# Reading a Minibinder Interface on NsrR, One Mutation at a Time

The target is the bacterial HTH-type transcriptional regulator NsrR, a repressor that responds to nitric oxide. The binder is a minibinder of 70 residues. Nothing here was measured in a binding experiment: the structures and the outcomes alike are computed by a structure prediction model.

Target sequence: MRLTNFSDYSIRVLMYLASHPDRLVNIKEIADAYGISKNHLMKIIYQLGKLGYIETIRGRNGGMRLAMKPHEINIGGLVRKTEEDFNIVECFSDHNTCPISPVCTLRGILNKALYAFLNVLDGYTLADISQNKEVLAQFLGAYSEVNNDS

Starting design: QYITEEDLNLGLIIIYGKDEEAATEEGYRARNRRVRRALIANGFYEVRSMSDDELEDYAQEIADRYYAQQ

This is the structural model for those sequences.
């Protein structure tokens, strides 16, 4: 099982914003911190805005910030919104051709494994994974300074 | 009018590209002037007469139209 790049980068963007709660953030600083192209990042940010996680402030002095408090963002809920499906095998899909699906014990075991994965994520919020925000902000700031200055 | 990925990227620059280029008033206006020229070249002639605030609204519309085409 693999999360998509959209889920991975969505979590990273939101963690960055949670680490800088006192100011608006621009796209370049996130792109530099994670080594992501600005064009790709802009599309991720657009989708997070449509999902209600990010607020954009207009104008020259604008930028972006979290639209919700970090403790209001459940990680399991986030991943369910950023993933299209969890069809880890054919027999989870609408186009299943497996002839033993009605009695398949493997399908049942894999379903339990999927819900165990999601159940773990349901126990955590963005606040939980960003508790060390001062350290994260310093590390991300130090990384960006090195890459920008030389 | 069909919205290309290039048109989307131009719109997203207006919405999210508030980096060092746009840090000064002159840089912000110069960036917006450059994006207007590119949008006009792609057939979006109405952006010529828009204020910067109207351009930001229009850029949002471009992005929304792009994803509605999906």

In the starting pose, the binder lays two helices and a loop against the target. On helix 1, L12, I13 and Y16 cover the target's M42 and Y46, while E5 forms a salt bridge with the target's K43. In the loop that follows, D19 pairs with the target's K38, and the backbone of A23 hydrogen-bonds to the target's R60. Helix 2 adds E25 and Y28, both at R60. Helix 4 brings E56 and D57 to the target's R58, and D64 and Y67 to its Y46.

Each mutant below is compared with the incumbent, the best design so far.

## 1. D19V + E20A

Both residues sit in the loop after helix 1. In the incumbent, D19 forms a salt bridge with the target's K38 and also touches K28, which E20 covers too. Does D19V + E20A strengthen how the binder holds onto the target?

No, binding is predicted to get weaker, and the incumbent stays. V19 has no lasting contact with the target, and A20 only grazes K28. A likely reason is that two acids facing target lysines have been replaced by uncharged side chains. The pair was changed together, so neither mutation can be blamed alone.

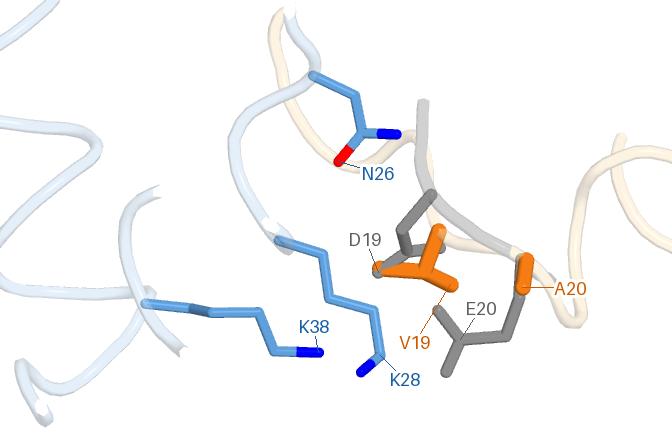
Close-up of D19V + E20A, with the old side chains in gray, the new ones in orange and the target's N26, K28 and K38 in blue. Here and below, any dashes link polar atoms that lie close in one sampled model; the description keeps to bonds found in a majority of the models.

## 2. E5I + E20A

E5, on helix 1, forms a salt bridge with the target's K43; E20, in the loop, lies against K28. Would E5I + E20A make the binder better?

Probably not; the mutant looks worse in the model, and the incumbent stays. I5 makes only slight contact with K43, and A20 has no stable partner. The binder's N9 gains a hydrogen bond to K43, apparently without making up the difference. Isoleucine cannot pair with a lysine's charge, which may be part of the cost, though E20A could contribute as well.

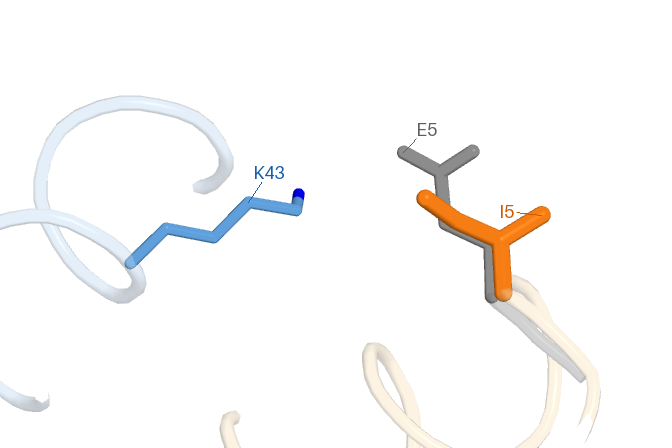
Close-up of E5I, with the target's K43 drawn.

## 3. A22D

A22 is a loop residue that lightly touches the target's R60. Does A22D compromise recognition of the target?

No, recognition is predicted to improve, and the mutant becomes the incumbent. D22 still makes only light contact with R60, so the listed contacts don't explain the gain. A negative charge near an arginine may help at a distance, but that is a guess.

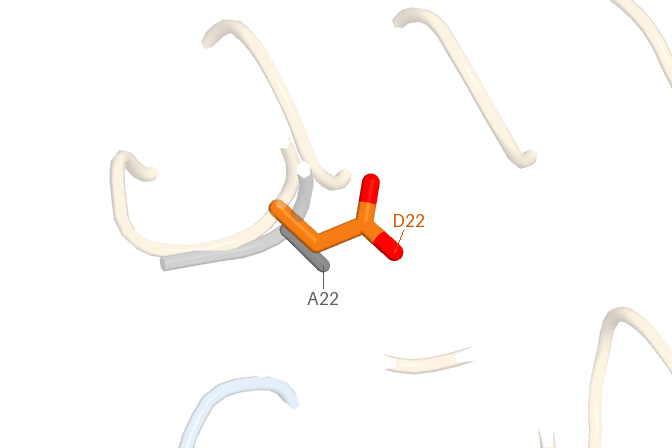
Close-up of A22D, where no target residue is close enough to be drawn.

## 4. D19Q

D19 still holds its salt bridge with the target's K38 and its contact with K28. This time it changes alone. What's the verdict on D19Q?

Unfavourable, with weaker predicted binding; the incumbent stays. Q19 turns up against the target's G63 instead. Elsewhere, I13 leaves M42 and E56 gives up its hydrogen bond to the backbone of G59, while N9 and D64 pick up hydrogen bonds to K43 and Y46. Glutamine is polar but uncharged, so the missing charge pair with K38 is a plausible cause.

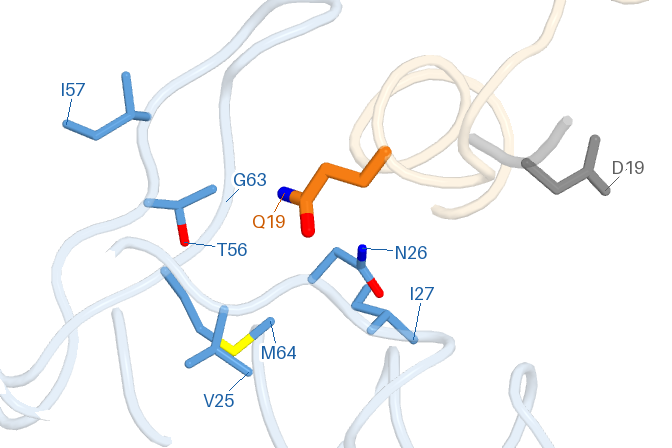
Close-up of D19Q, the old binder laid onto the new pose, with target residues including I27, T56 and G63 drawn.

## 5. K18D

K18, next door in the loop, brushes several target residues, among them N26, K28 and G59. Does K18D improve binding, or is it a liability?

It's a predicted liability, and the incumbent stays. The backbone of D18 hydrogen-bonds to the target's K38, but the neighbouring D19 loses its salt bridge with that same lysine. E5 also settles against K43. A second acid here seems to disturb a charge pair already in place rather than add one.

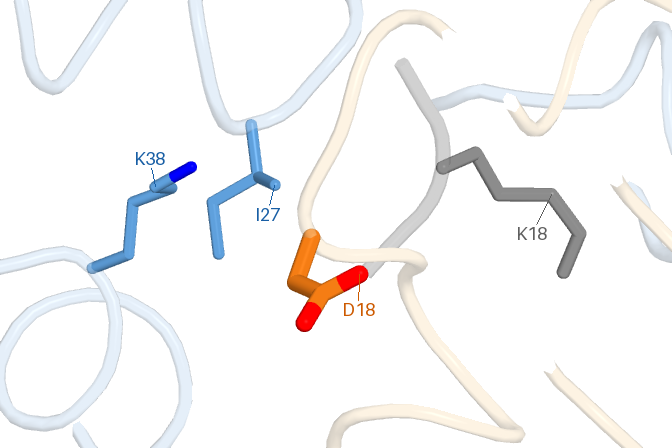
Close-up of K18D, the old binder laid onto the new pose, with the target's I27 and K38 drawn.

## 6. I15P + D57S

I15, on helix 1, only skims the target's T56. D57, on helix 4, forms a salt bridge with R58. Is binding to the target preserved, improved, or reduced following I15P + D57S?

Reduced, according to the prediction, and the incumbent stays. The whole pose shifts: L8 leaves K43, and both L12 and Y16 come away from Y46. New hydrogen bonds to the target's I27, R58 and G59 don't compensate. Proline fits poorly within a helix, which may explain the shift, but S57 also loses its contact with R58, and the two effects can't be separated.

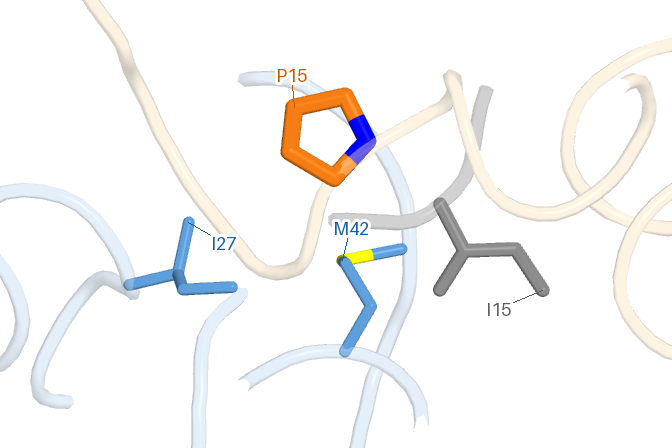
Close-up of I15P, the old binder laid onto the new pose, with the target's I27 and M42 drawn.

## 7. E25N

E25, on helix 2, forms a salt bridge with the target's R60. Does E25N strengthen how the binder holds onto the target?

No, binding is predicted to get weaker, and the incumbent stays. N25 remains at R60, lying against it and hydrogen-bonding to it. The partner is the same, but the charge is gone, so a neutral hydrogen bond is probably a poorer match for this arginine than a salt bridge.

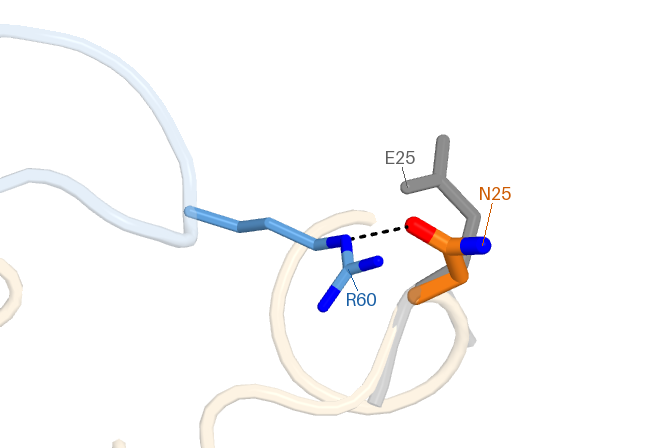
Close-up of E25N, with the target's R60 drawn.

## 8. Y16L + D64A

Y16, on helix 1, nestles among the target's M42, I45, Y46 and T56. D64, on helix 4, hydrogen-bonds to Y46 and forms a salt bridge with K50. Would Y16L + D64A make the binder better?

Probably not; predicted binding looks unchanged, and the incumbent stays. L16 keeps all four neighbours, suggesting that a greasy side chain serves in this pocket without being aromatic. A64 barely reaches Y46. New contacts from E5 and N9 to K43, and from the backbone of D53 to R58, may offset that loss.

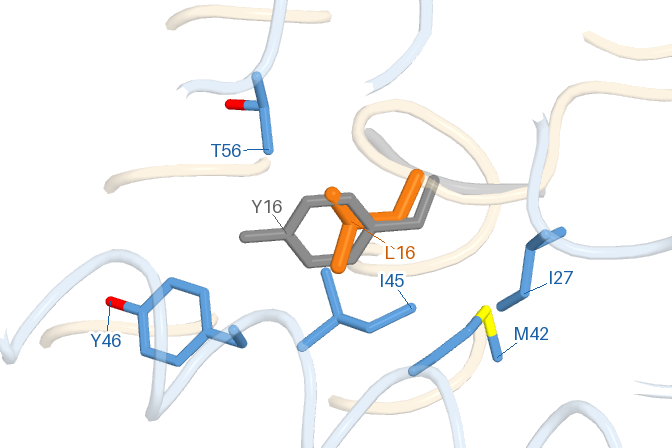
Close-up of Y16L, with the target's I27, M42, I45, Y46 and T56 drawn.

## 9. Y16E + A23V

Y16 still fills the same pocket, and the backbone of A23, in the loop, hydrogen-bonds to the target's R60. Does Y16E + A23V compromise recognition of the target?

Yes, recognition is predicted to be badly compromised, and the incumbent stays. E16 keeps only M42 of its four neighbours, and V23 loses the hydrogen bond to R60. A charged side chain is a likely misfit among largely hydrophobic neighbours, though A23V may share the blame.

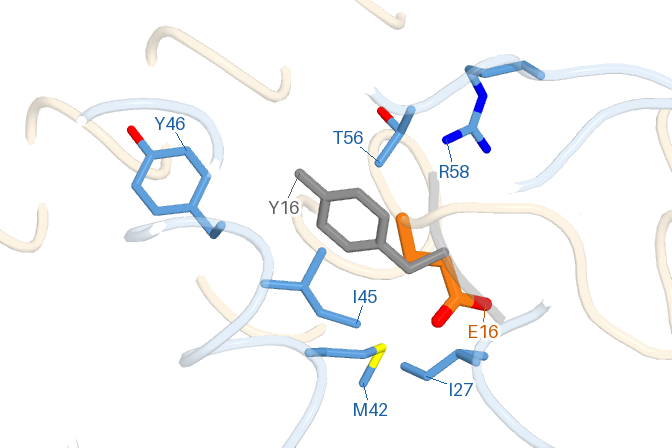
Close-up of Y16E, with target residues including M42, I45, Y46 and T56 drawn.

## 10. Y67F

Y67, on helix 4, rests on the target's Y46. The mutation removes only its hydroxyl group. What's the verdict on Y67F?

Unfavourable, with weaker predicted binding; the incumbent stays. F67 keeps Y46 and even adds K43, so the contacts don't account for the result. The hydroxyl's polarity may matter in a way they don't show.

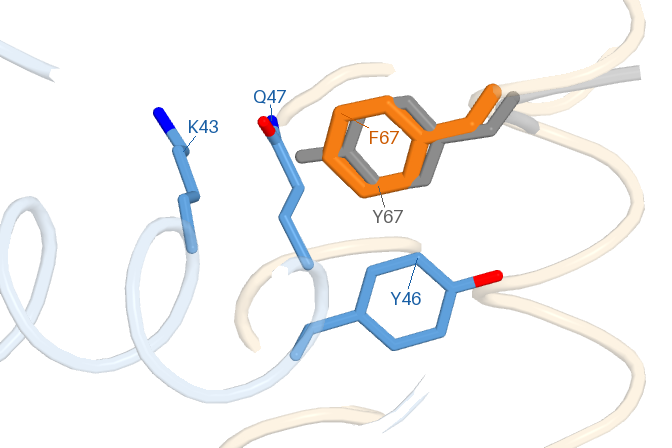
Close-up of Y67F, with the target's K43, Y46 and Q47 drawn.

## 11. L12I

L12, in the middle of helix 1, touches the target's M42, K43 and Y46. Does L12I improve binding, or is it a liability?

It's a serious liability in the prediction, and the incumbent stays. I12 keeps only M42, while L8 leaves K43 and Y16 leaves M42. Isoleucine is about as hydrophobic as leucine, so the difference in shape is the likelier problem.

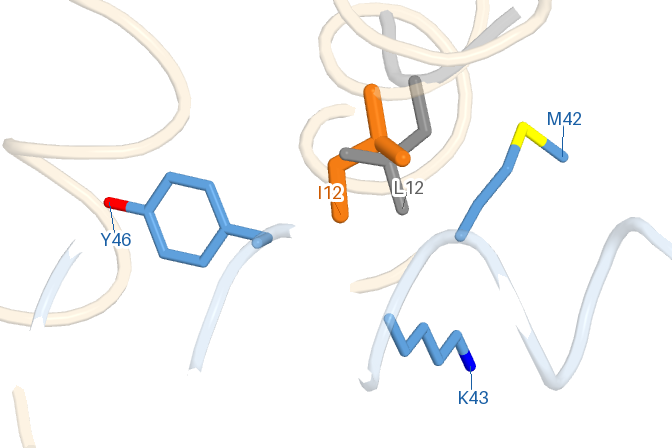
Close-up of L12I, with the target's M42, K43 and Y46 drawn.

## 12. G17D + Q60M

G17, where helix 1 gives way to the loop, only grazes the target's I27 and M42. Q60, on helix 4, has light contact with Y46, K50 and R58. Is binding to the target preserved, improved, or reduced following G17D + Q60M?

Improved, the model predicts, and the mutant becomes the incumbent. D17 forms a salt bridge with K38, taking over from D19, which lets go of both K38 and K28. M60 now lies against Y46. An acid facing a lysine and a hydrophobic side chain against an aromatic ring both make sense, but their shares of the gain are unknown.

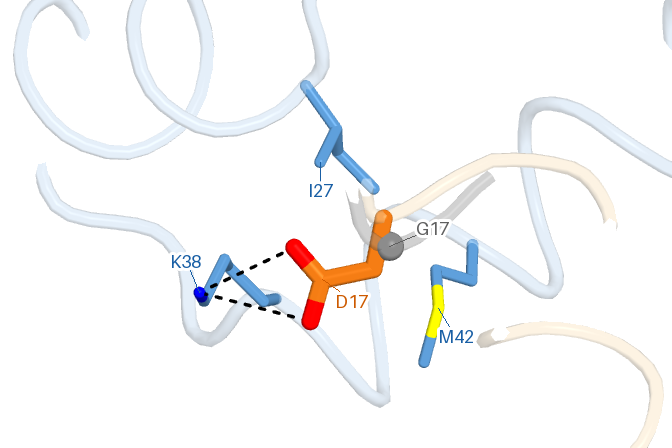
Close-up of G17D, with the target's I27, K38 and M42 drawn.

## 13. I15V + A23S

I15 skims the target's T56, and A23 offers its backbone to R60. Does I15V + A23S strengthen how the binder holds onto the target?

No, predicted binding stays roughly where it was, and so does the incumbent. V15 still skims T56, and S23 keeps the backbone hydrogen bond to R60. Both changes are small and leave the contacts intact, which fits the result.

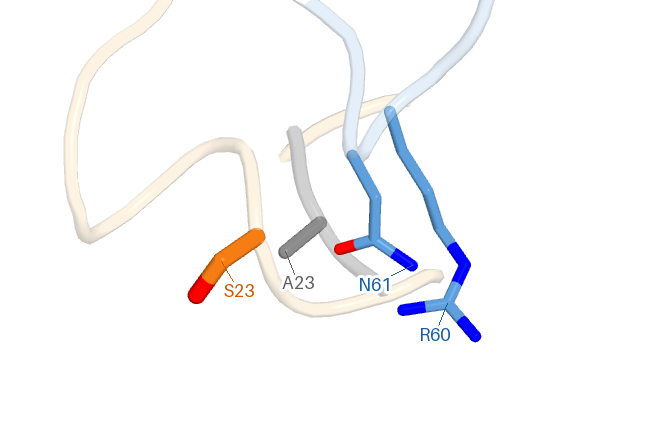
Close-up of A23S, with the target's R60 and N61 drawn.

## 14. K18G + M60Q

In this incumbent, the side chain of K18 hydrogen-bonds to the backbone of the target's G59, and M60 lies against Y46. M60Q restores the original residue. Would K18G + M60Q make the binder better?

Probably not; it looks far worse in the model, and the incumbent stays. G18 and Q60 make only glancing contacts, although D19 regains its salt bridge with K38. Glycine has no side chain to reach G59, a likely part of the loss, but the two mutations can't be told apart.

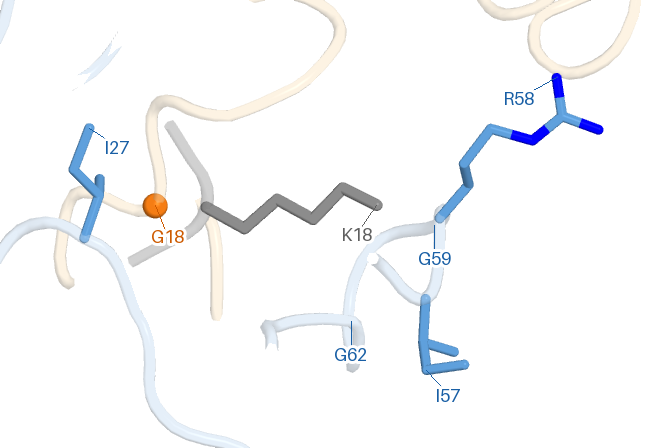
Close-up of K18G, with target residues including I27, R58, G59 and G62 drawn.

## 15. R31K

R31, on helix 2, has no stable contact with the target. Does R31K compromise recognition of the target?

No, recognition is predicted to be unaffected, and the incumbent stays. K31 has no target partner either, and the positive charge is kept. The one new contact is K18 against G62.

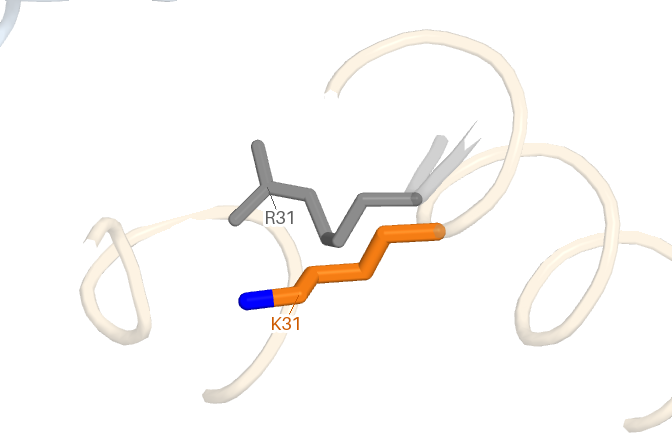
Close-up of R31K, where no target residue is close enough to be drawn.

## 16. I15L + T24Q

I15 still skims T56, and T24, in the loop, lightly touches the target's R60. What's the verdict on I15L + T24Q?

Favourable: binding is predicted to improve, and the mutant becomes the incumbent. The contacts hardly explain it. L15 has no lasting target contact, and Q24 touches R60 as lightly as before. The backbone of D53 gains a hydrogen bond to R58, but neither mutation can be given the credit.

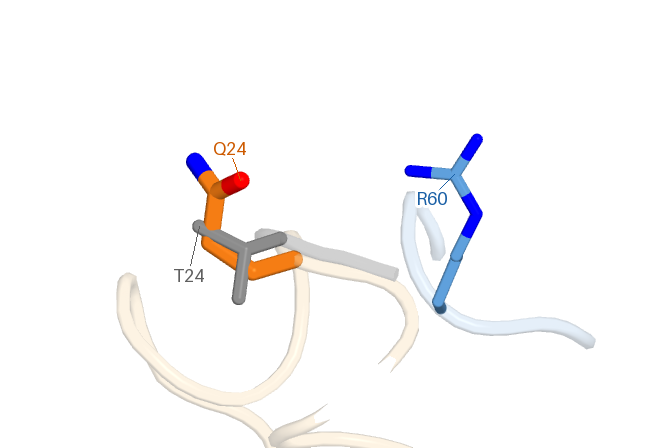
Close-up of T24Q, with the target's R60 drawn.

## 17. D17Y + A63W

D17 holds its salt bridge with the target's K38, and A63, on helix 4, sits against Y46. Does D17Y + A63W improve binding, or is it a liability?

It's a severe liability in the prediction, and the incumbent stays. The model can't place the mutant reliably, so no new contacts can be read. Two bulky aromatic side chains replace a small acid and a smaller alanine, so crowding is a reasonable suspicion, as is the loss of D17's charge.

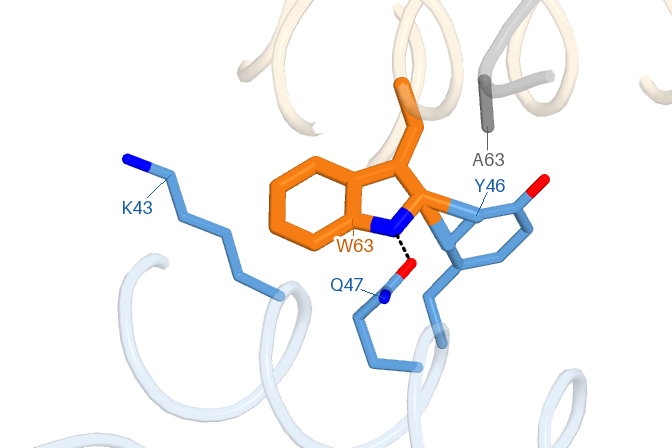
Close-up of A63W, with the target's K43, Y46 and Q47 drawn.

## 18. D17Q + D57Y

D17 pairs with the target's K38, and D57, on helix 4, pairs with R58. Is binding to the target preserved, improved, or reduced following D17Q + D57Y?

Sharply reduced, by prediction, and the incumbent stays. Q17 and Y57 still touch K38 and R58, but without salt bridges. D19 pairs with K38 again, yet A23 loses its backbone hydrogen bond to R60. Giving up two acids beside basic residues probably hurts, though the shares can't be divided.

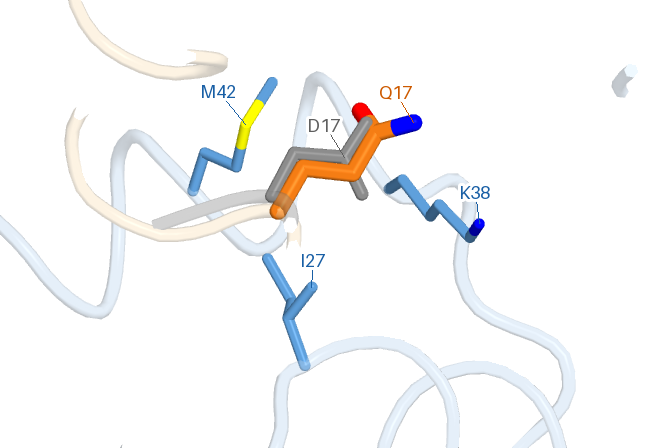
Close-up of D17Q, with the target's I27, K38 and M42 drawn.

The best design overall is therefore the mutant from I15L + T24Q, which also carries A22D, G17D and Q60M. It is predicted to bind far better than the starting design.

Final design: QYITEEDLNLGLIILYDKDEEDAQEEGYRARNRRVRRALIANGFYEVRSMSDDELEDYAMEIADRYYAQQ

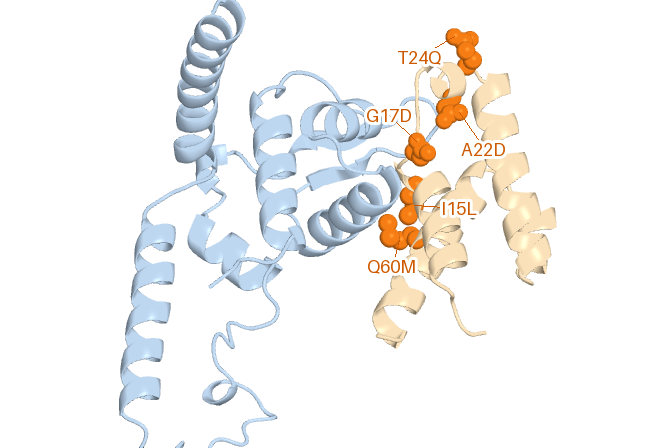
The whole final complex, with the target in pale blue, the binder in pale orange and the side chains that differ from the start as orange spheres.

## What this target wants from a binder

The predictions favor a hydrophobic face on helix 1, set against the target's M42 and Y46. Position 12 wants leucine; even isoleucine costs a great deal. Position 16 accepts tyrosine and probably leucine, while glutamate coincided with a large loss.

Around that face, the target offers basic residues, and acids suit them. E25 is favored at R60, since asparagine alone is worse. D57 at R58, E5 at K43 and D17 at K38 look valuable too, though each was tested only alongside another change. D19 mattered while it was the partner of K38; in the final design, D17 has that role. Acids don't help everywhere, however: at position 18, lysine is favored over aspartate.

On helix 4, tyrosine is preferred to phenylalanine at position 67, and methionine at 60 appears helpful against Y46. D64 may be less critical, as its loss was tolerated alongside Y16L. Position 23 tolerates serine while its backbone still reaches R60.

The things to avoid are a charge in the pocket of Y16, a change of shape at L12 and the loss of acids that face lysine or arginine. Proline at position 15 and large aromatics at 17 and 63 are also poor bets, with less certainty because each came in a pair. Finally, A22D shows that a predicted gain can come without a clear new contact, so a contact list is a guide rather than a full explanation.